Engineer: What is the target, and where does the binder sit?

Analyst: It is a DinB superfamily protein. The site combines hydrophobic helix and strand surfaces, an exposed strand edge and polar loops.

Engineer: The target sequence is: MDTIEKASLLRFSELIELLYQASTHPHGFQPFLELPVSEFNLADVALHIHNTTSNAVEAAWIAGPKTDVLIEFVENNLEEGNYIHDYIDNAPPSRFYTLLGDIGRRDSQYLTPRQKLVDKWFDDNQMLDVSSAVISRLENQIAMFSMHRDISAQAFSRDDVLILNELIPPHSTRV

The starting 67-residue minibinder is: MESFDFSDVLRIMFQLMIAAFIIFFSDPGKGTLNIFSTKNMSDEDREYDEKVNRAVEELAEEMEERR

The two are predicted to dock like this:
């Protein structure tokens, strides 16, 4: 093993140590969310926890160039009107589903008032597609991993989803 | 064995992050919305964030130099 390989292994070990320490910092997981942003051409990415009855967000770790826009979404509790939950909340966990490829955007005439606010937020901020996965189910909470692409990117392809699914451990379902 | 590149590092790190999140995360606090981003970091959180970012950047540079 040459000097460069030794340095890479030592640096990787440092990252593992930092990740282990993440459980002791409230922001601990947030810097790791920056990693997929450029790789997957994301406007934002979030790990978020929401109530199973209301869909209200209870916690979120947010990263990406449009972090401020997504913070507004969360602070205004727009997740309650996010109709992707009709599809995703009971779908098989540990894989990503996309708005454009799996769920489909609803025609505005079929949206409730709360759902229209979500749709408006999406359009006002030039969002194009979202990819979301359920990573854990708790008694009253669902933990999700969600990513947005805006119009500067392309919709998530089937190949994109296959690669994204590899980011989730094979047995991420809560026991 | 095939070469181990930075995309493999990202994949492994993210899998470990998700696993740790599932294992260590519990109820985030009742009745209070908690948002964690670069917009509301304490000095301690900022120091931690900078360590992670520096380690990632240095690893990416070192792996690029392995050619």

Analyst: All structures and binding effects here are computed, not measured.

Engineer: The first variant changes the binder's D to E at position 45 and E to R at 62. D45 hydrogen-bonds to target H27, and E62 touches target A7.

Analyst: Predicted affinity holds steady, so the starting design remains the running best. E45 hydrogen-bonds to target H25 instead, perhaps an even trade, while R62 only grazes the target.

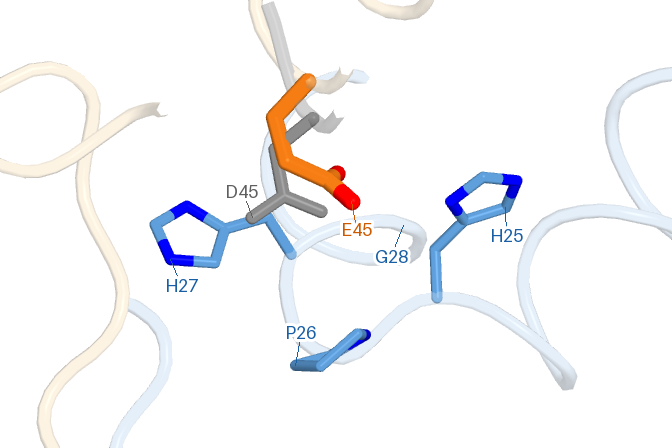
D to E at 45 beside target H25 and H27, with the old side chain gray, the new orange and target residues blue. Throughout, dashed lines are the polar contacts of just the one model drawn; the text goes by what most predictions agree on, which may be fewer bonds.

Engineer: What about D to Y at position 49, which rests against target P31?

Analyst: Predicted affinity rises, making this the running best. The ring covers target Q30, P31 and E34 and hydrogen-bonds to E34. It probably buries more surface while removing a negative charge near that glutamate.

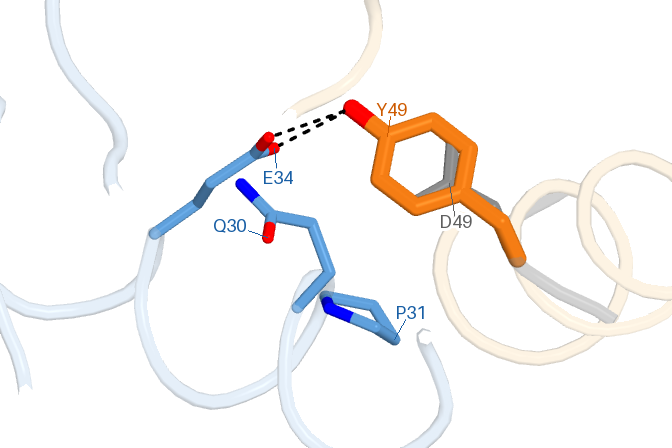
D to Y at 49, with target Q30, P31 and E34.

Engineer: Next, F to Y at 14 and Y to L at 48? F14 contacts target L33, P36, F145 and L167, while Y48 hydrogen-bonds to the backbone of target L18 and A22.

Analyst: The pair is computed to be unfavorable and is dropped. Y14 gains backbone hydrogen bonds to target F32 and L33, but L48 can make none with its side chain. That loss, or crowding at 14, could be responsible.

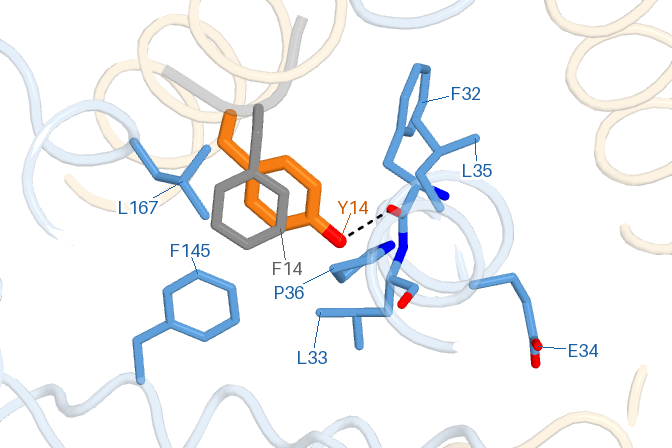
F to Y at 14, with target F32, L33, P36, F145 and L167.

Engineer: And N to Q at 34, F to L at 36 and E to M at 62? The first two pair with the target's strand, and E62 now forms a salt bridge with target R11.

Analyst: Predicted affinity barely moves, and the running best stands. The strand pairing survives, as it uses backbone atoms. M62 still touches target R11, so that salt bridge seems dispensable.

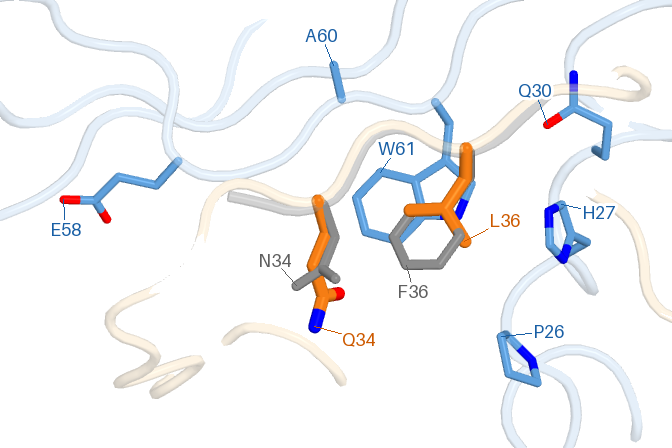
F to L at 36 and N to Q at 34, with target H27, E58, A60 and W61.

Engineer: How about A to E at 19 and F to Y at 36? A19 grazes target P169, and F36 lies against target P26, H27 and W61.

Analyst: These are computed to be favorable and join the running best. E19 sits against target P169, and Y36 keeps the same partners. Extra contact may help, but neither substitution can be credited alone.

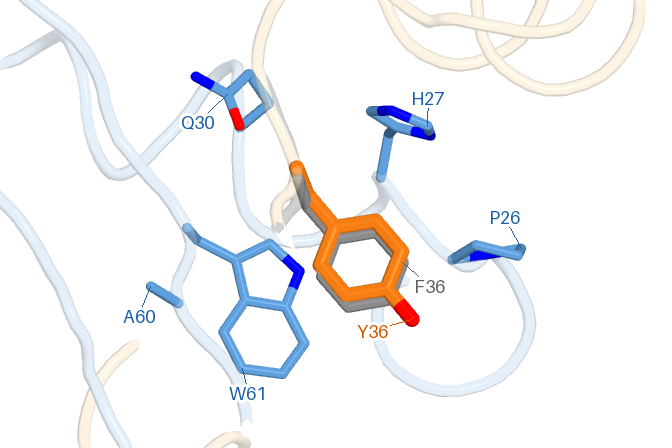
F to Y at 36, with target P26, H27 and W61.

Engineer: Then D to S at 45 and K to Y at 51? D45 hydrogen-bonds to both the side chain and backbone of target H27, and K51 touches target L18.

Analyst: Predicted affinity falls, so neither stays. Y51 adds a hydrogen bond to target E14, but S45 loses the backbone bond. A weaker hold on the H27 loop may outweigh the gain.

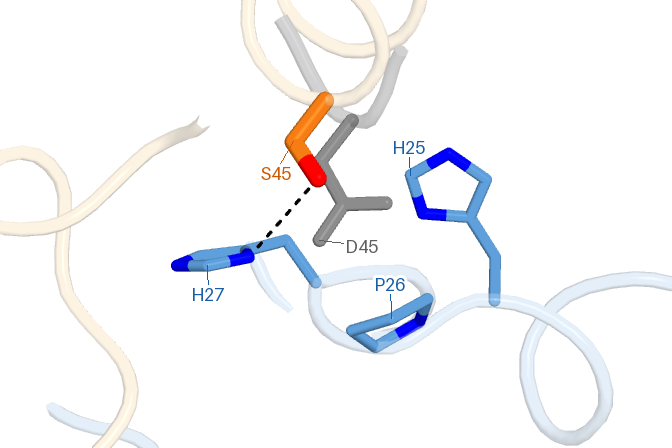
D to S at 45, with target H25, P26 and H27.

Engineer: What of E to L at 58, which forms a salt bridge with target R11?

Analyst: It is computed to be unfavorable and is discarded. Leucine still touches the arginine but cannot pair with its charge, the likely cost.

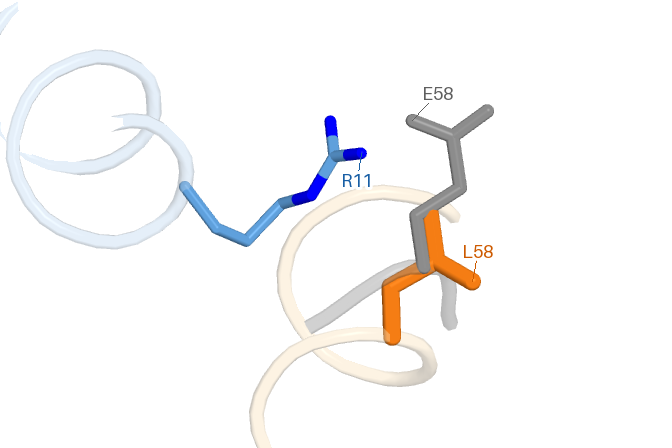
E to L at 58, with target R11.

Engineer: Consider T to V at 38, M to Y at 41 and E to D at 62. T38 skims target Q30 and E34, M41 contacts target H27 and Q30, and E62 pairs with target R11.

Analyst: With predicted affinity about level, the running best is unchanged. V38 stays peripheral and D62 keeps the salt bridge. Y41 adds a hydrogen bond to target Q30, with no evident net benefit.

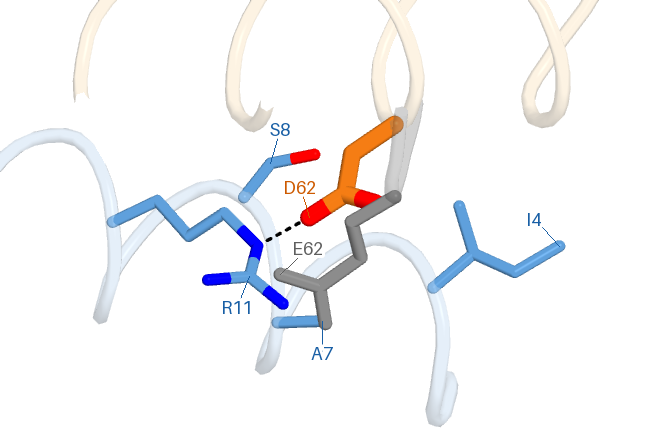
E to D at 62, with target A7, S8 and R11.

Engineer: And K to E at 39 with D to L at 45? K39 forms a salt bridge with target D68, and D45 holds target H27.

Analyst: Predicted affinity falls sharply, and both are dropped. E39 brings a like charge toward target D68 and scarcely reaches it, while L45 touches H27 without hydrogen bonds. Losing both polar attachments probably explains the drop.

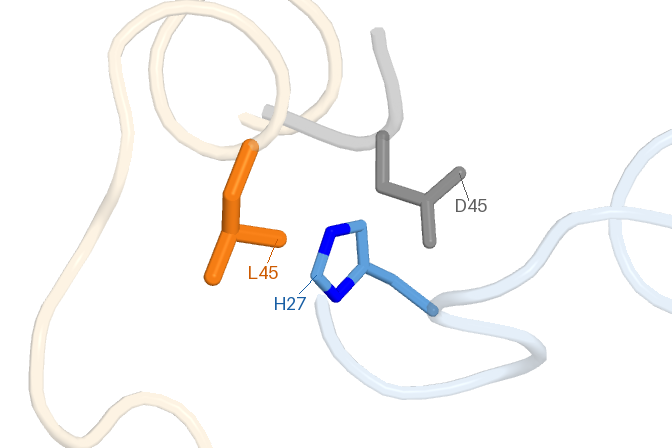
D to L at 45 beside target H27, with the old binder laid onto the new pose.

Engineer: Next come I to F at 12, F to L at 21 and E to P at 62. I12 touches target F12, F21 nestles among target F29, L47, I49, W61, I135 and A143, and E62 pairs with target R11.

Analyst: The set is computed to be strongly unfavorable and is discarded. Binder F12 adds target I16, but L21 retains only L47 and W61, and P62 loses steady contact. An underfilled pocket and a proline-disrupted helix are both plausible causes.

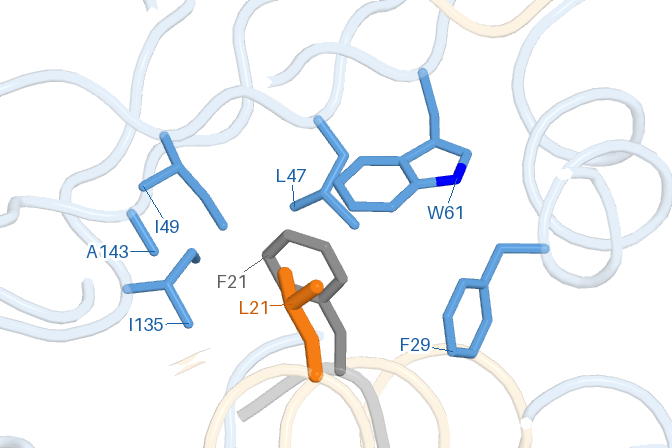
F to L at 21, with target F29, L47, I49, W61, I135 and A143.

Engineer: What about E to A at 44 and Y to R at 48? E44 brushes target H25, while Y48 spans target L18, Q21, A22, H25 and G28.

Analyst: Predicted affinity falls, so the running best stands. A44 has no steady contact, and R48 reaches only target H25. As with leucine, losing the tyrosine's backbone hydrogen bonds is a likely contributor.

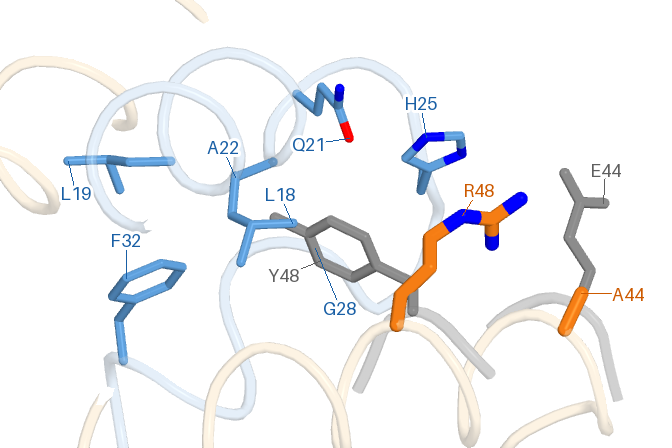
Y to R at 48 and E to A at 44, with target L18, A22, H25 and G28.

Engineer: And F to V at 14, where the ring meets target L33, P36, F145 and L167?

Analyst: Predicted affinity rises markedly, giving a new running best. Valine keeps all but L33, and binder S7 and R11 gain polar bonds to target E39. The smaller side chain may let the helix seat better.

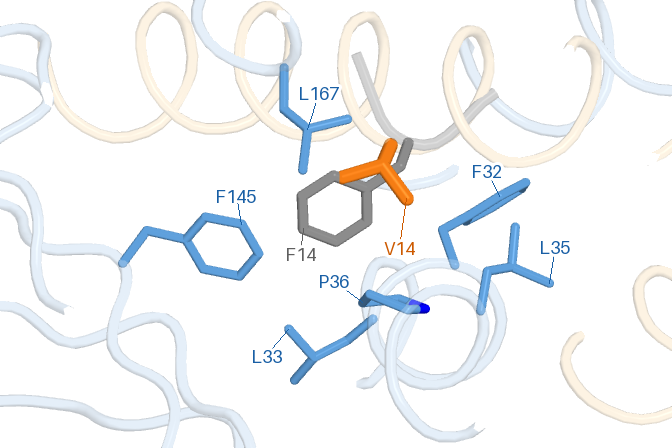
F to V at 14, with target L33, P36, F145 and L167.

Engineer: Now I to L at 18, I to T at 22 and S to T at 37? I18 contacts target I135, F145, L167 and P169, I22 meets target I135 and S136, and the backbone of S37 hydrogen-bonds to target H27.

Analyst: The computed effect is neutral, and none is carried forward. All three keep their partners, which may explain it, though T37 also reaches target T67 and I71.

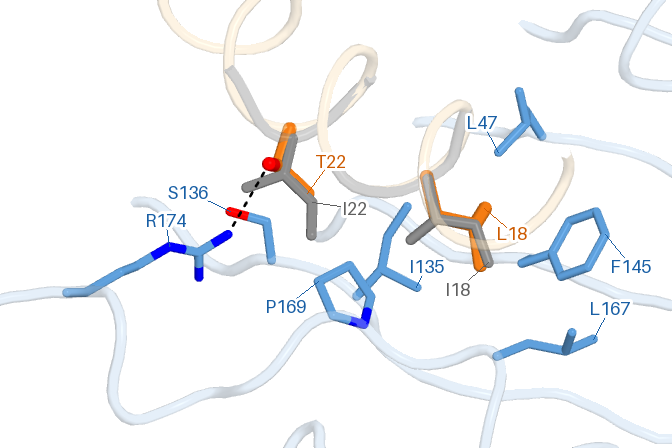
I to L at 18 and I to T at 22, with target I135, S136, F145 and P169.

Engineer: What about M to L at 13, N to G at 34 and T to E at 38? M13 contacts target F12, L15, I16, L19, F32 and L35, N34 pairs with target E58 and A60, and T38 skims target Q30 and E34.

Analyst: Together they are computed to be favorable and become the running best. L13 keeps only target F12, L15 and L35, G34 pairs only with A60, and E38 approaches the like-charged E34. Binder A55 and L59 gain contact with target L15, but the contacts do not clearly explain the result.

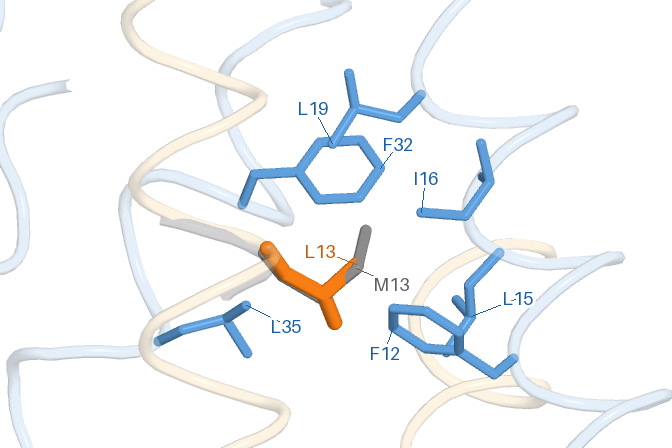
M to L at 13, with target F12, L15, I16, L19, F32 and L35.

Engineer: Then V to I at 14, Q to R at 15 and F to Y at 25? V14 sits by target P36 and F145, Q15 hydrogen-bonds to target E166's backbone, and F25 contacts target I49, S136 to L138 and Q141 to A143.

Analyst: Predicted affinity falls, and the variant is dropped. I14 keeps its partners, R15 loses the hydrogen bond, and Y25 retains only target I49. The hydroxyl may not fit that pocket, though its effect is not isolated.

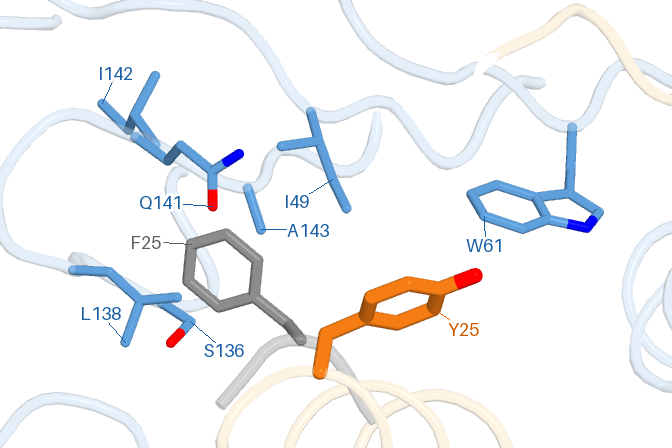
F to Y at 25, with target I49, S136, L138, Q141 and A143.

Engineer: And just I to L at 18 with S to T at 37, which sit by target F145 and H27 respectively?

Analyst: Predicted affinity is essentially unchanged, as is the running best. L18 loses target I135, and T37 again adds T67 and I71. These conservative substitutions appear tolerated.

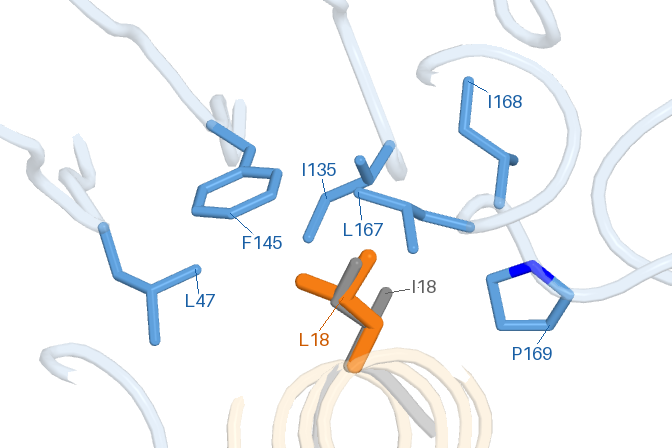
I to L at 18, with target I135, F145, L167 and P169.

Engineer: How about M to L at 1 and A to L at 55? M1 has no steady contact, and A55 touches target L15.

Analyst: These are computed to be about neutral and are not kept. L1 reaches target S8 and L9, and L55 adds target E14, but contacts at the rim may contribute little.

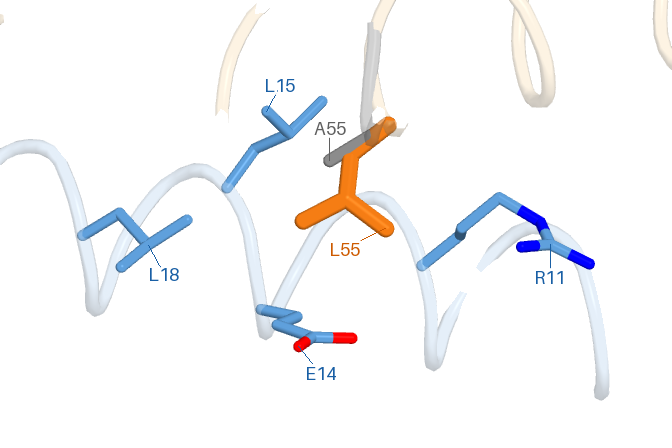
A to L at 55, with target E14, L15 and L18.

Engineer: Which design is best overall?

Analyst: The one carrying L13, V14, E19, G34, Y36, E38 and Y49, with predicted affinity far above the start. Its sequence is: MESFDFSDVLRILVQLMIEAFIIFFSDPGKGTLGIYSEKNMSDEDREYYEKVNRAVEELAEEMEERR

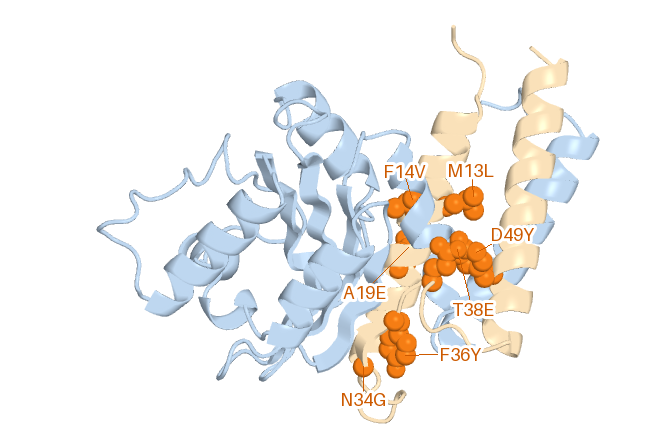
The final complex, with the target pale blue, the binder pale orange and side chains differing from the start as orange spheres.

Engineer: What does this target want from a binder?

Analyst: The predictions favor a hydrophobic first helix, with compact valine at binder position 14, aliphatic side chains at 13 and 18, and phenylalanines at 21 and 25. Positions 34 and 36 supply backbone pairing and accept several side chains. On the second helix, the predictions favor Y48 bonding to the target's backbone, Y49 covering target P31, and E58 pairing with target R11.

With less certainty, since they change only alongside other substitutions, they favor K39 opposite target D68 and an acidic residue at 45 beside target H27. They argue against aromatic bulk at 14, removing the charge at 58, replacing Y48 and, tentatively, proline at the otherwise tolerant position 62.